Fitting a minibinder to the surface of DsbD

The binder covers a patch where a tryptophan, neighbouring prolines and a methionine form a nonpolar surface, bordered by exposed loop backbone and charged side chains. The patch belongs to the thiol:disulfide interchange protein DsbD from Acidobacteriota. All structures and outcomes here reflect how a prediction model sees the interface, and none comes from an experiment.

The target sequence, possibly a single domain, is: MTKILATLLLAAAPLMAQVSVKWENNLDAALKRAKAENKPLFVDVWAEWCPPCQMLKQKVFPTPEANQALTAYVPVSLMVEHKDRTPVKGNEGMTDRFKVTAFPTLVILDPNGKEVRRQVGAFRTGADFAAWLGSGK

The 91-residue starting binder is: QGKALAYIRDNEGPKIAQREVKKLAEELGLSLRNAEEARILVQILMDRAREEAGTEEAKRVLRALENMKRFLDEVGDEDIDIFYNYIMSVQ

Backbone model:
Amino acid sequence: MTKILATLLLAAAPLMAQVSVKWENNLDAALKRAKAENKPLFVDVWAEWCPPCQMLKQKVFPTPEANQALTAYVPVSLMVEHKDRTPVKGNEGMTDRFKVTAFPTLVILDPNGKEVRRQVGAFRTGADFAAWLGSGK
Amino acid sequence: QGKALAYIRDNEGPKIAQREVKKLAEELGLSLRNAEEARILVQILMDRAREEAGTEEAKRVLRALENMKRFLDEVGDEDIDIFYNYIMSVQ
Repeated sequence: MTKILATLLLAAAPLMAQVSVKWENNLDAALKRAKAENKPLFVDVWAEWCPPCQMLKQKVFPTPEANQALTAYVPVSLMVEHKDRTPVKGNEGMTDRFKVTAFPTLVILDPNGKEVRRQVGAFRTGADFAAWLGSGK
Repeated sequence: QGKALAYIRDNEGPKIAQREVKKLAEELGLSLRNAEEARILVQILMDRAREEAGTEEAKRVLRALENMKRFLDEVGDEDIDIFYNYIMSVQ
């Protein structure tokens, strides 16, 4: 009579390590990193008072889907206005440089800083954002 | 897939609009944590703003309300706290 000792292998399936990308907050630093890494940039030009901007920051960019998709980019967050609408020091002129008419303005630059794609407005989910990044337009 | 949500850049007017939304919510006992009730508040203020004689200030206030309505029409209760915090941030 053979008792099969069923060892309960609780394989702790490795929790998929959440990728958390490193954001730049300065365009010149992001451009240097993009050139060194030979990666495009994802640029978020936004305002602190802007609800869709806050939705991206709070509900979209933290998602696993967004972080995984952003690994192919140097992400840079360019806040240009405080809650009181005053300019953010160090980012003066970024609304003119990127010709911003609405927030957020999302821009893809090639590794040499040439604009290749843009989207005006926020995506509501990490999946939709990741799909847009992957579209290659 | 969803449509992207944008806020038209406007350097003036939004503080007045935020205060009026907060004030009207208190007057009517409507909740800024409920997307349908927030939409009602903003629509009332938009209708009032359209009937006023147009100063540049009134036009900027109307644009701020239109931005709010656009955001609220695209979101449900899962994102209403972002709008709530936006309104409650005004002094």

The binder's opening loop lies across the patch, with Leu5, Tyr7 and Arg9 making backbone hydrogen bonds to target Ala122, Phe103 and Thr101, respectively. Its third helix rests near target Pro51, and its first helix near target Arg85. Each step edits the parent sequence, meaning the best design up to that point.

Q: What happens when the binder changes alanine 4 to proline, tyrosine 7 to phenylalanine and aspartate 79 to glutamate?

A: The result is expected to be a stronger binder and becomes the parent sequence. Pro4 keeps alanine's contact with target Gly121 and adds Gln119. Phe7 sits against target Trp49, Pro51 and Pro52 as tyrosine does, while the longer Glu79 rests on target Lys59, which aspartate only grazes. This step alone cannot divide the credit.

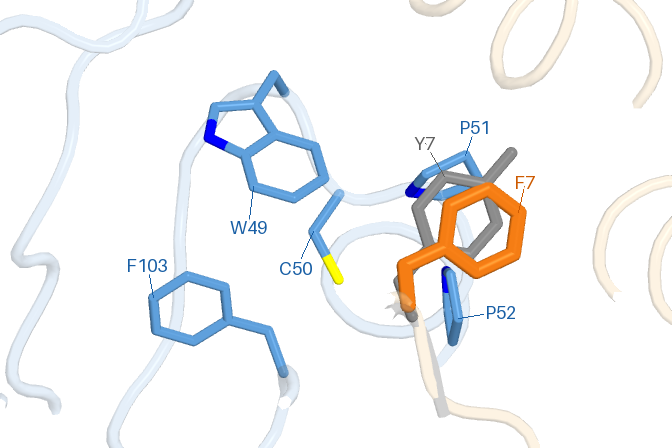
Binder tyrosine 7 to phenylalanine, with the old side chain gray, the new one orange, and target Trp49, Cys50, Pro51, Pro52 and Phe103 blue. Each close-up shows one of several predicted models, with close polar atoms joined by dashes; some don't hold up in repeat predictions, and the text doesn't count them.

Q: What follows from changing only binder phenylalanine 7 to tyrosine?

A: A far weaker binder is expected, so Phe7 stays. Both rings touch target Trp49, Pro51 and Pro52, and the backbone bond to Phe103 persists, so the contacts do not explain the gap. Tyrosine's hydroxyl may be costly to bury against this nonpolar surface.

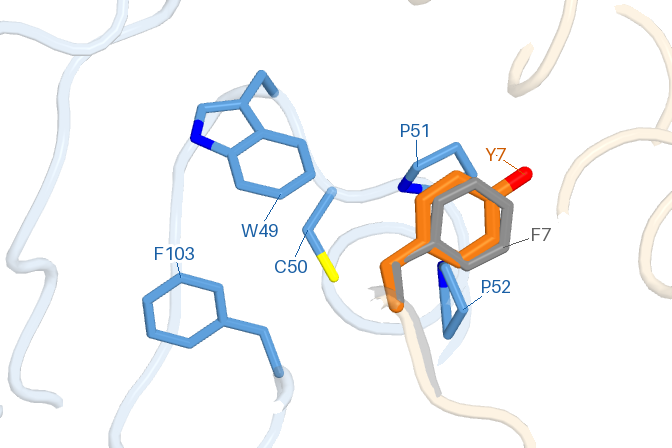
Binder phenylalanine 7 to tyrosine, beside target Trp49, Pro51, Pro52 and Phe103.

Q: How does phenylalanine 71 to methionine, in the binder's third helix, fare?

A: It is expected to give a weaker binder and is dropped. Phe71 spans target Pro51, Pro52 and Met55, whereas methionine reaches only Pro51. Binder Leu5 also loses target Met55 and Arg124, although Val75 picks up Met55. A broad ring probably covers the prolines better than a flexible chain.

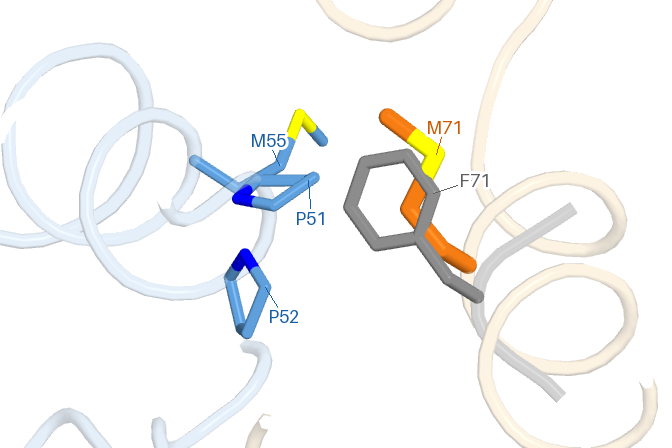
Binder phenylalanine 71 to methionine, beside target Pro51, Pro52 and Met55.

Q: What if the binder changes leucine 5 to tyrosine, alanine 6 to phenylalanine and glutamine 18 to tyrosine?

A: This variant is expected to be a much weaker binder, and the parent sequence stands. In the parent, Leu5 lies against target Pro52, Met55 and Arg124, Ala6 touches Val120, and Gln18 hydrogen bonds to Arg85. The variant cannot be placed reliably on the target. The added rings may crowd the interface, but no single edit can be blamed.

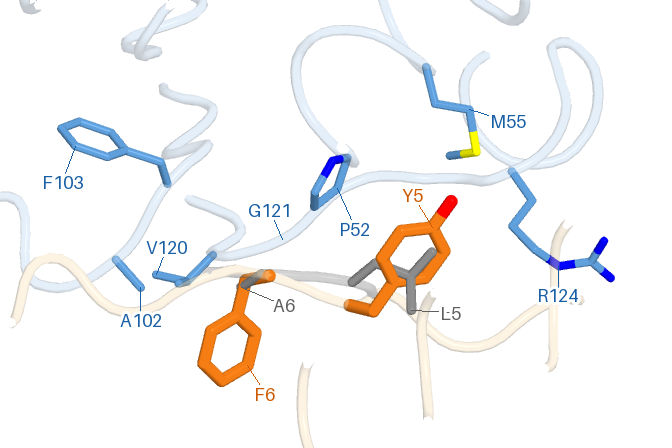
Binder leucine 5 to tyrosine and alanine 6 to phenylalanine, near target Pro52, Met55, Val120 and Arg124.

Q: What about binder phenylalanine 7 to methionine, glutamine 18 to glutamate and phenylalanine 71 to histidine?

A: The prediction is a far weaker binder, so none is kept. The edits replace both phenylalanines on target Pro51 and Pro52, along with a hydrogen-bond partner of target Arg85. The new arrangement is too uncertain to assign contacts, though poorer nonpolar cover of the prolines is a plausible cause.

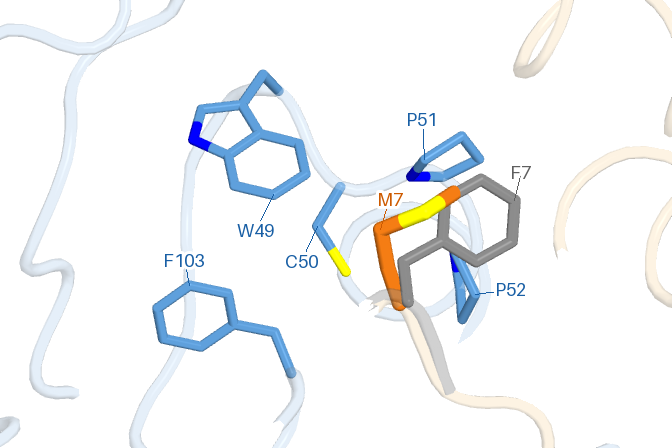
Binder phenylalanine 7 to methionine, beside target Trp49, Pro51, Pro52 and Phe103.

Q: What does leucine 5 to phenylalanine do in the binder's loop?

A: A weaker binder is expected, and Leu5 remains. The ring keeps target Pro52 and the backbone bond to Ala122, but gives up Met55 and Arg124. The backbone of binder Gly2 and Lys3 also lets go of Arg124, suggesting that the larger side chain unsettles the start of the loop.

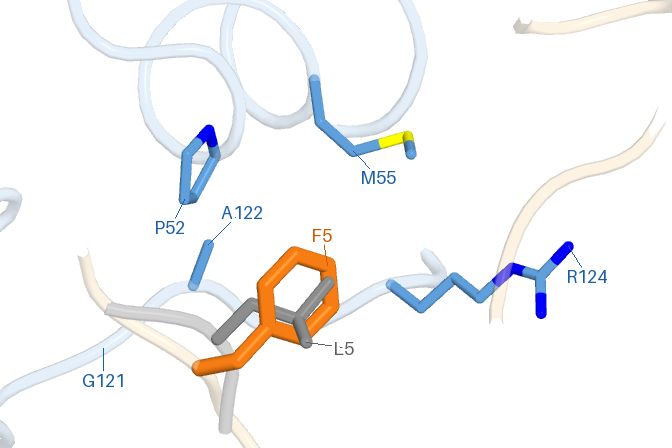
Binder leucine 5 to phenylalanine, beside target Pro52, Met55, Ala122 and Arg124.

Q: How does the binder respond to glutamine 18 to lysine, phenylalanine 71 to tyrosine and glutamate 79 to aspartate?

A: It is expected to be a weaker binder, so the edits are discarded. Lys18 loses glutamine's hydrogen bond to target Arg85, whose like charge may repel it. Tyr71 holds target Pro51 and Pro52 but not Met55. Asp79 gains a salt bridge with target Lys59, which does not rescue the combination.

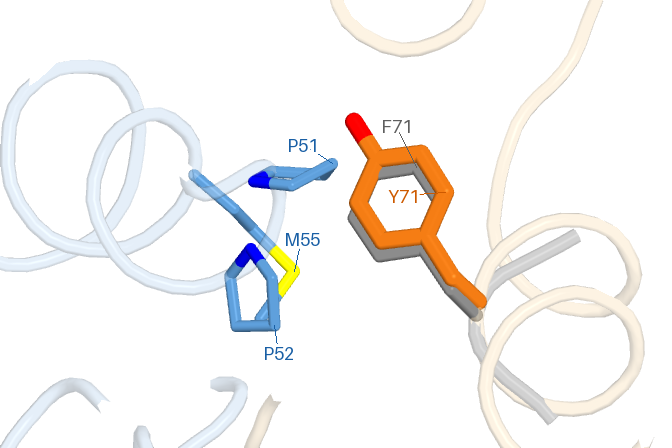
Binder phenylalanine 71 to tyrosine, beside target Pro51, Pro52 and Met55.

Q: What comes of binder phenylalanine 7 to leucine?

A: A much weaker binder is expected, and the parent sequence is retained. Phenylalanine's fit against target Trp49, Pro51 and Pro52 gives way to a complex with no dependable arrangement. Since leucine is also nonpolar, the site seems to need a flat aromatic face, a shape that stacks well on proline and tryptophan.

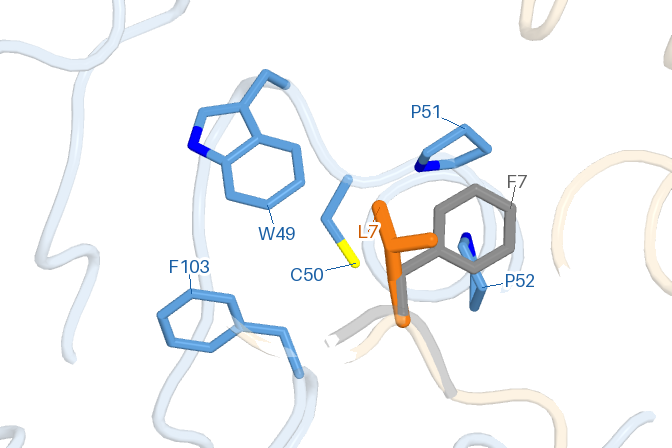
Binder phenylalanine 7 to leucine, beside target Trp49, Pro51, Pro52 and Phe103.

Q: What does binder glutamate 79 to aspartate do alone?

A: Predicted binding is about the same, and Glu79 stays. Aspartate turns packing against target Lys59 into a salt bridge, while binder Leu5 loses target Met55. Either acid seems acceptable, which points to position 18 or 71 as the likelier trouble in the earlier combination with Asp79.

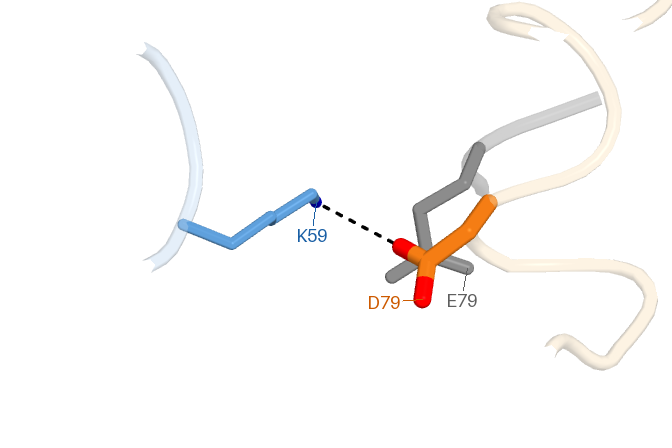
Binder glutamate 79 to aspartate, beside target Lys59.

Q: What is the effect of isoleucine 8 to alanine in the binder's loop?

A: This design is expected to be a stronger binder, and Ala8 joins the parent sequence. Either residue only brushes target Trp49, Thr101 and Ala102. Elsewhere, binder Pro4 gains target Phe123 and Leu5 loses Met55. These contacts offer no clear explanation, though a smaller side chain might let the loop settle more easily.

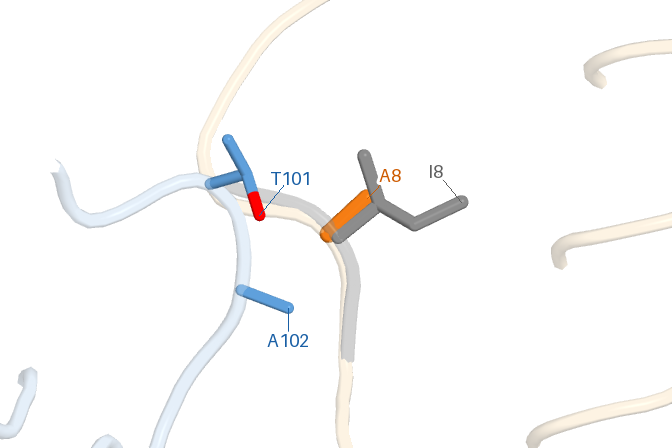
Binder isoleucine 8 to alanine, beside target Thr101 and Ala102.

Q: And proline 14 to asparagine, in the binder's first helix?

A: A far stronger binder is expected, so Asn14 is carried forward. Proline makes only glancing contact with target Arg85, as asparagine does with Arg85 and Trp49. Binder Asn11, however, gains a hydrogen bond to target Glu81, and Val75 meets target Met55 and Arg124, while binder Pro4, Ala6 and Phe71 lose some packing. The benefit may be indirect, since replacing proline restores a backbone NH and could relax the helix.

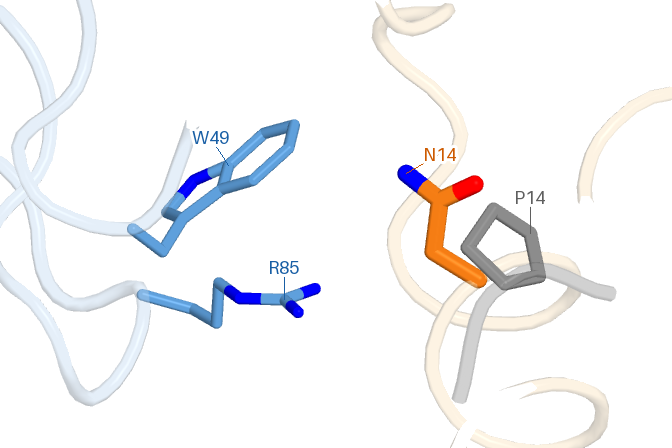
Binder proline 14 to asparagine, beside target Trp49 and Arg85.

Q: What happens with glutamate 74 to methionine in the binder's third helix?

A: The variant is expected to be a weaker binder and is set aside. Methionine touches target Met55 and Arg124 but cannot form glutamate's salt bridge to that arginine. Binder Lys3 and Leu5 also lose Arg124, and Asn11 loses target Glu81. The acid may help hold the arginine where the loop can use it.

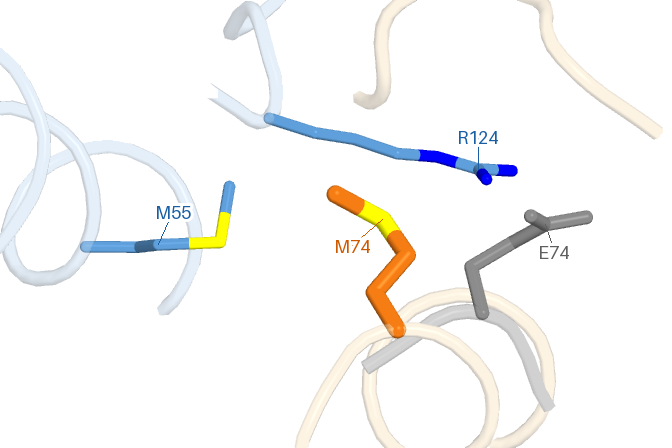
Binder glutamate 74 to methionine, beside target Met55 and Arg124.

Q: What if the binder combines leucine 5 to phenylalanine, glutamate 79 to phenylalanine and isoleucine 82 to arginine?

A: The expected result is a far weaker binder, leaving the parent sequence in place. Phe5 keeps leucine's contacts this time. Phe79 adds target Gln58 but forfeits the salt bridge that Glu79 now makes with Lys59. Arg82 retains target Pro51 and Gln54 while losing Met55 and Gln58, and binder Phe7 slips off target Trp49. A charge beside the nonpolar patch may be costly, but its share cannot be separated.

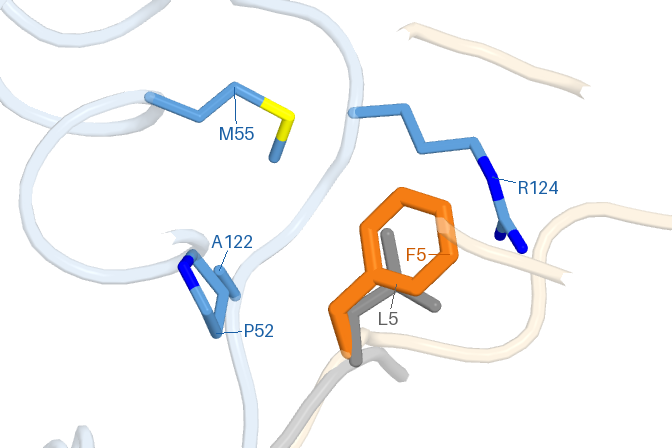
Binder leucine 5 to phenylalanine, near target Pro52, Met55, Ala122 and Arg124.

Q: How do binder leucine 5 to valine, lysine 15 to glutamate and glutamate 74 to methionine work together?

A: The design is expected to bind about as well as the parent sequence, which is kept. Val5 retains only the backbone bond to target Ala122. Met74 gives up the salt bridge to target Arg124 but still touches it, bonds to it through the backbone and reaches Met55. Glu15 forms a salt bridge with target Arg85, where lysine merely packs. Because Met74 alone is unfavorable, this new charge pair may be compensating, though it is not tested separately.

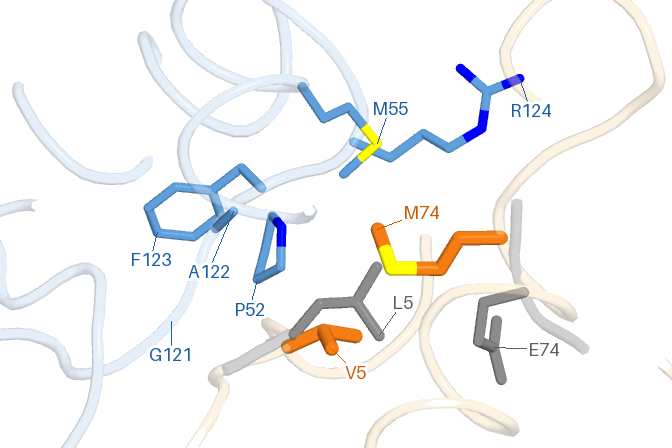
Binder leucine 5 to valine and glutamate 74 to methionine, near target Pro52, Met55, Ala122 and Arg124.

Q: What results from binder lysine 3 to glutamine, leucine 5 to valine and glutamine 18 to asparagine?

A: A weaker binder is expected, and the edits are not adopted. Position 3 loses its backbone bond to target Arg124. Val5 holds target Pro52 and Ala122 but misses Met55 and Arg124, and Asn18 only skims target Arg85, without glutamine's hydrogen bond. Shorter reach toward both arginines may contribute.

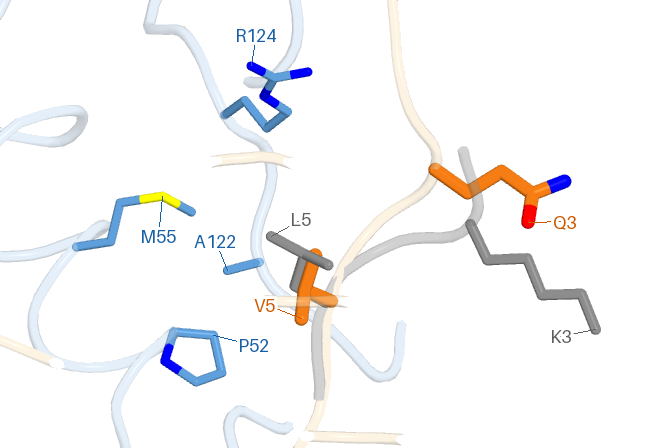
Binder leucine 5 to valine and lysine 3 to glutamine, near target Pro52, Met55, Ala122 and Arg124.

Q: What does tyrosine 86 to serine do in the binder's third helix?

A: Expected binding is essentially unchanged, and Tyr86 stays. Tyrosine lies against target Trp49 and Pro51, while serine keeps Pro51 and hydrogen bonds to the backbone of Trp49. Binder Arg9 gains a salt bridge with target Asp96 but loses its Thr95 hydrogen bond and Val100 contact. The exchanges appear to balance.

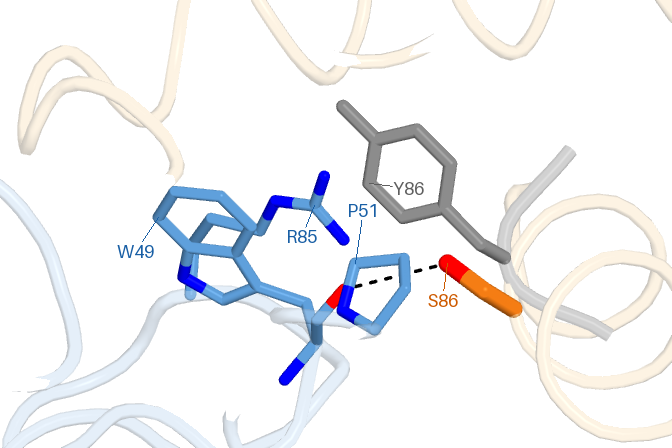
Binder tyrosine 86 to serine, beside target Trp49, Pro51 and Arg85.

The best design overall carries Pro4, Phe7, Ala8, Asn14 and Glu79. It is expected to be a far stronger binder than the start, and its interface is predicted with confidence.

Its sequence is: QGKPLAFARDNEGNKIAQREVKKLAEELGLSLRNAEEARILVQILMDRAREEAGTEEAKRVLRALENMKRFLDEVGDEEIDIFYNYIMSVQ

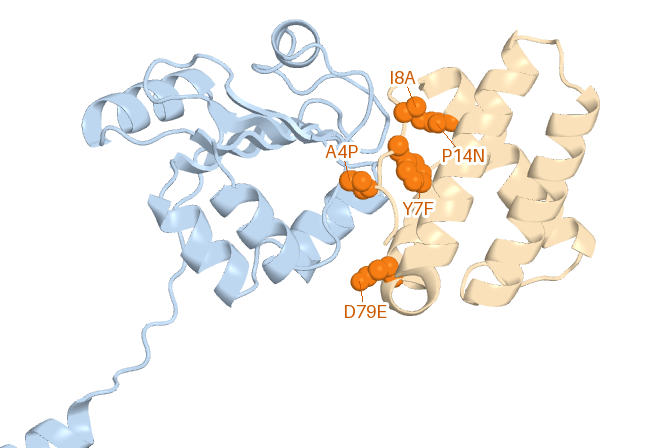
The whole final complex, with the target pale blue, the binder pale orange and side chains that differ from the start as orange spheres.

The predictions favor a binder loop whose positions 5, 7 and 9 pair with the backbone of target Ala122, Phe103 and Thr101. Position 7 wants phenylalanine against target Trp49, Pro51 and Pro52, backed by another phenylalanine at 71. Binder Leu5, Val75 and Ile82 supply aliphatic cover around target Met55, although valine at 5 is tolerated in one combination.

Around the edge, the favored design pairs Glu74 with target Arg124, an acid at 79 with target Lys59, and the amides of Asn11 and Gln18 with target Arg85. Alanine at 8 and asparagine at 14 are preferred despite little direct contact, while 86 accepts tyrosine or serine. The predictions argue against tyrosine or leucine at 7, phenylalanine at 5, proline at 14, and a lone change to methionine at 71 or 74.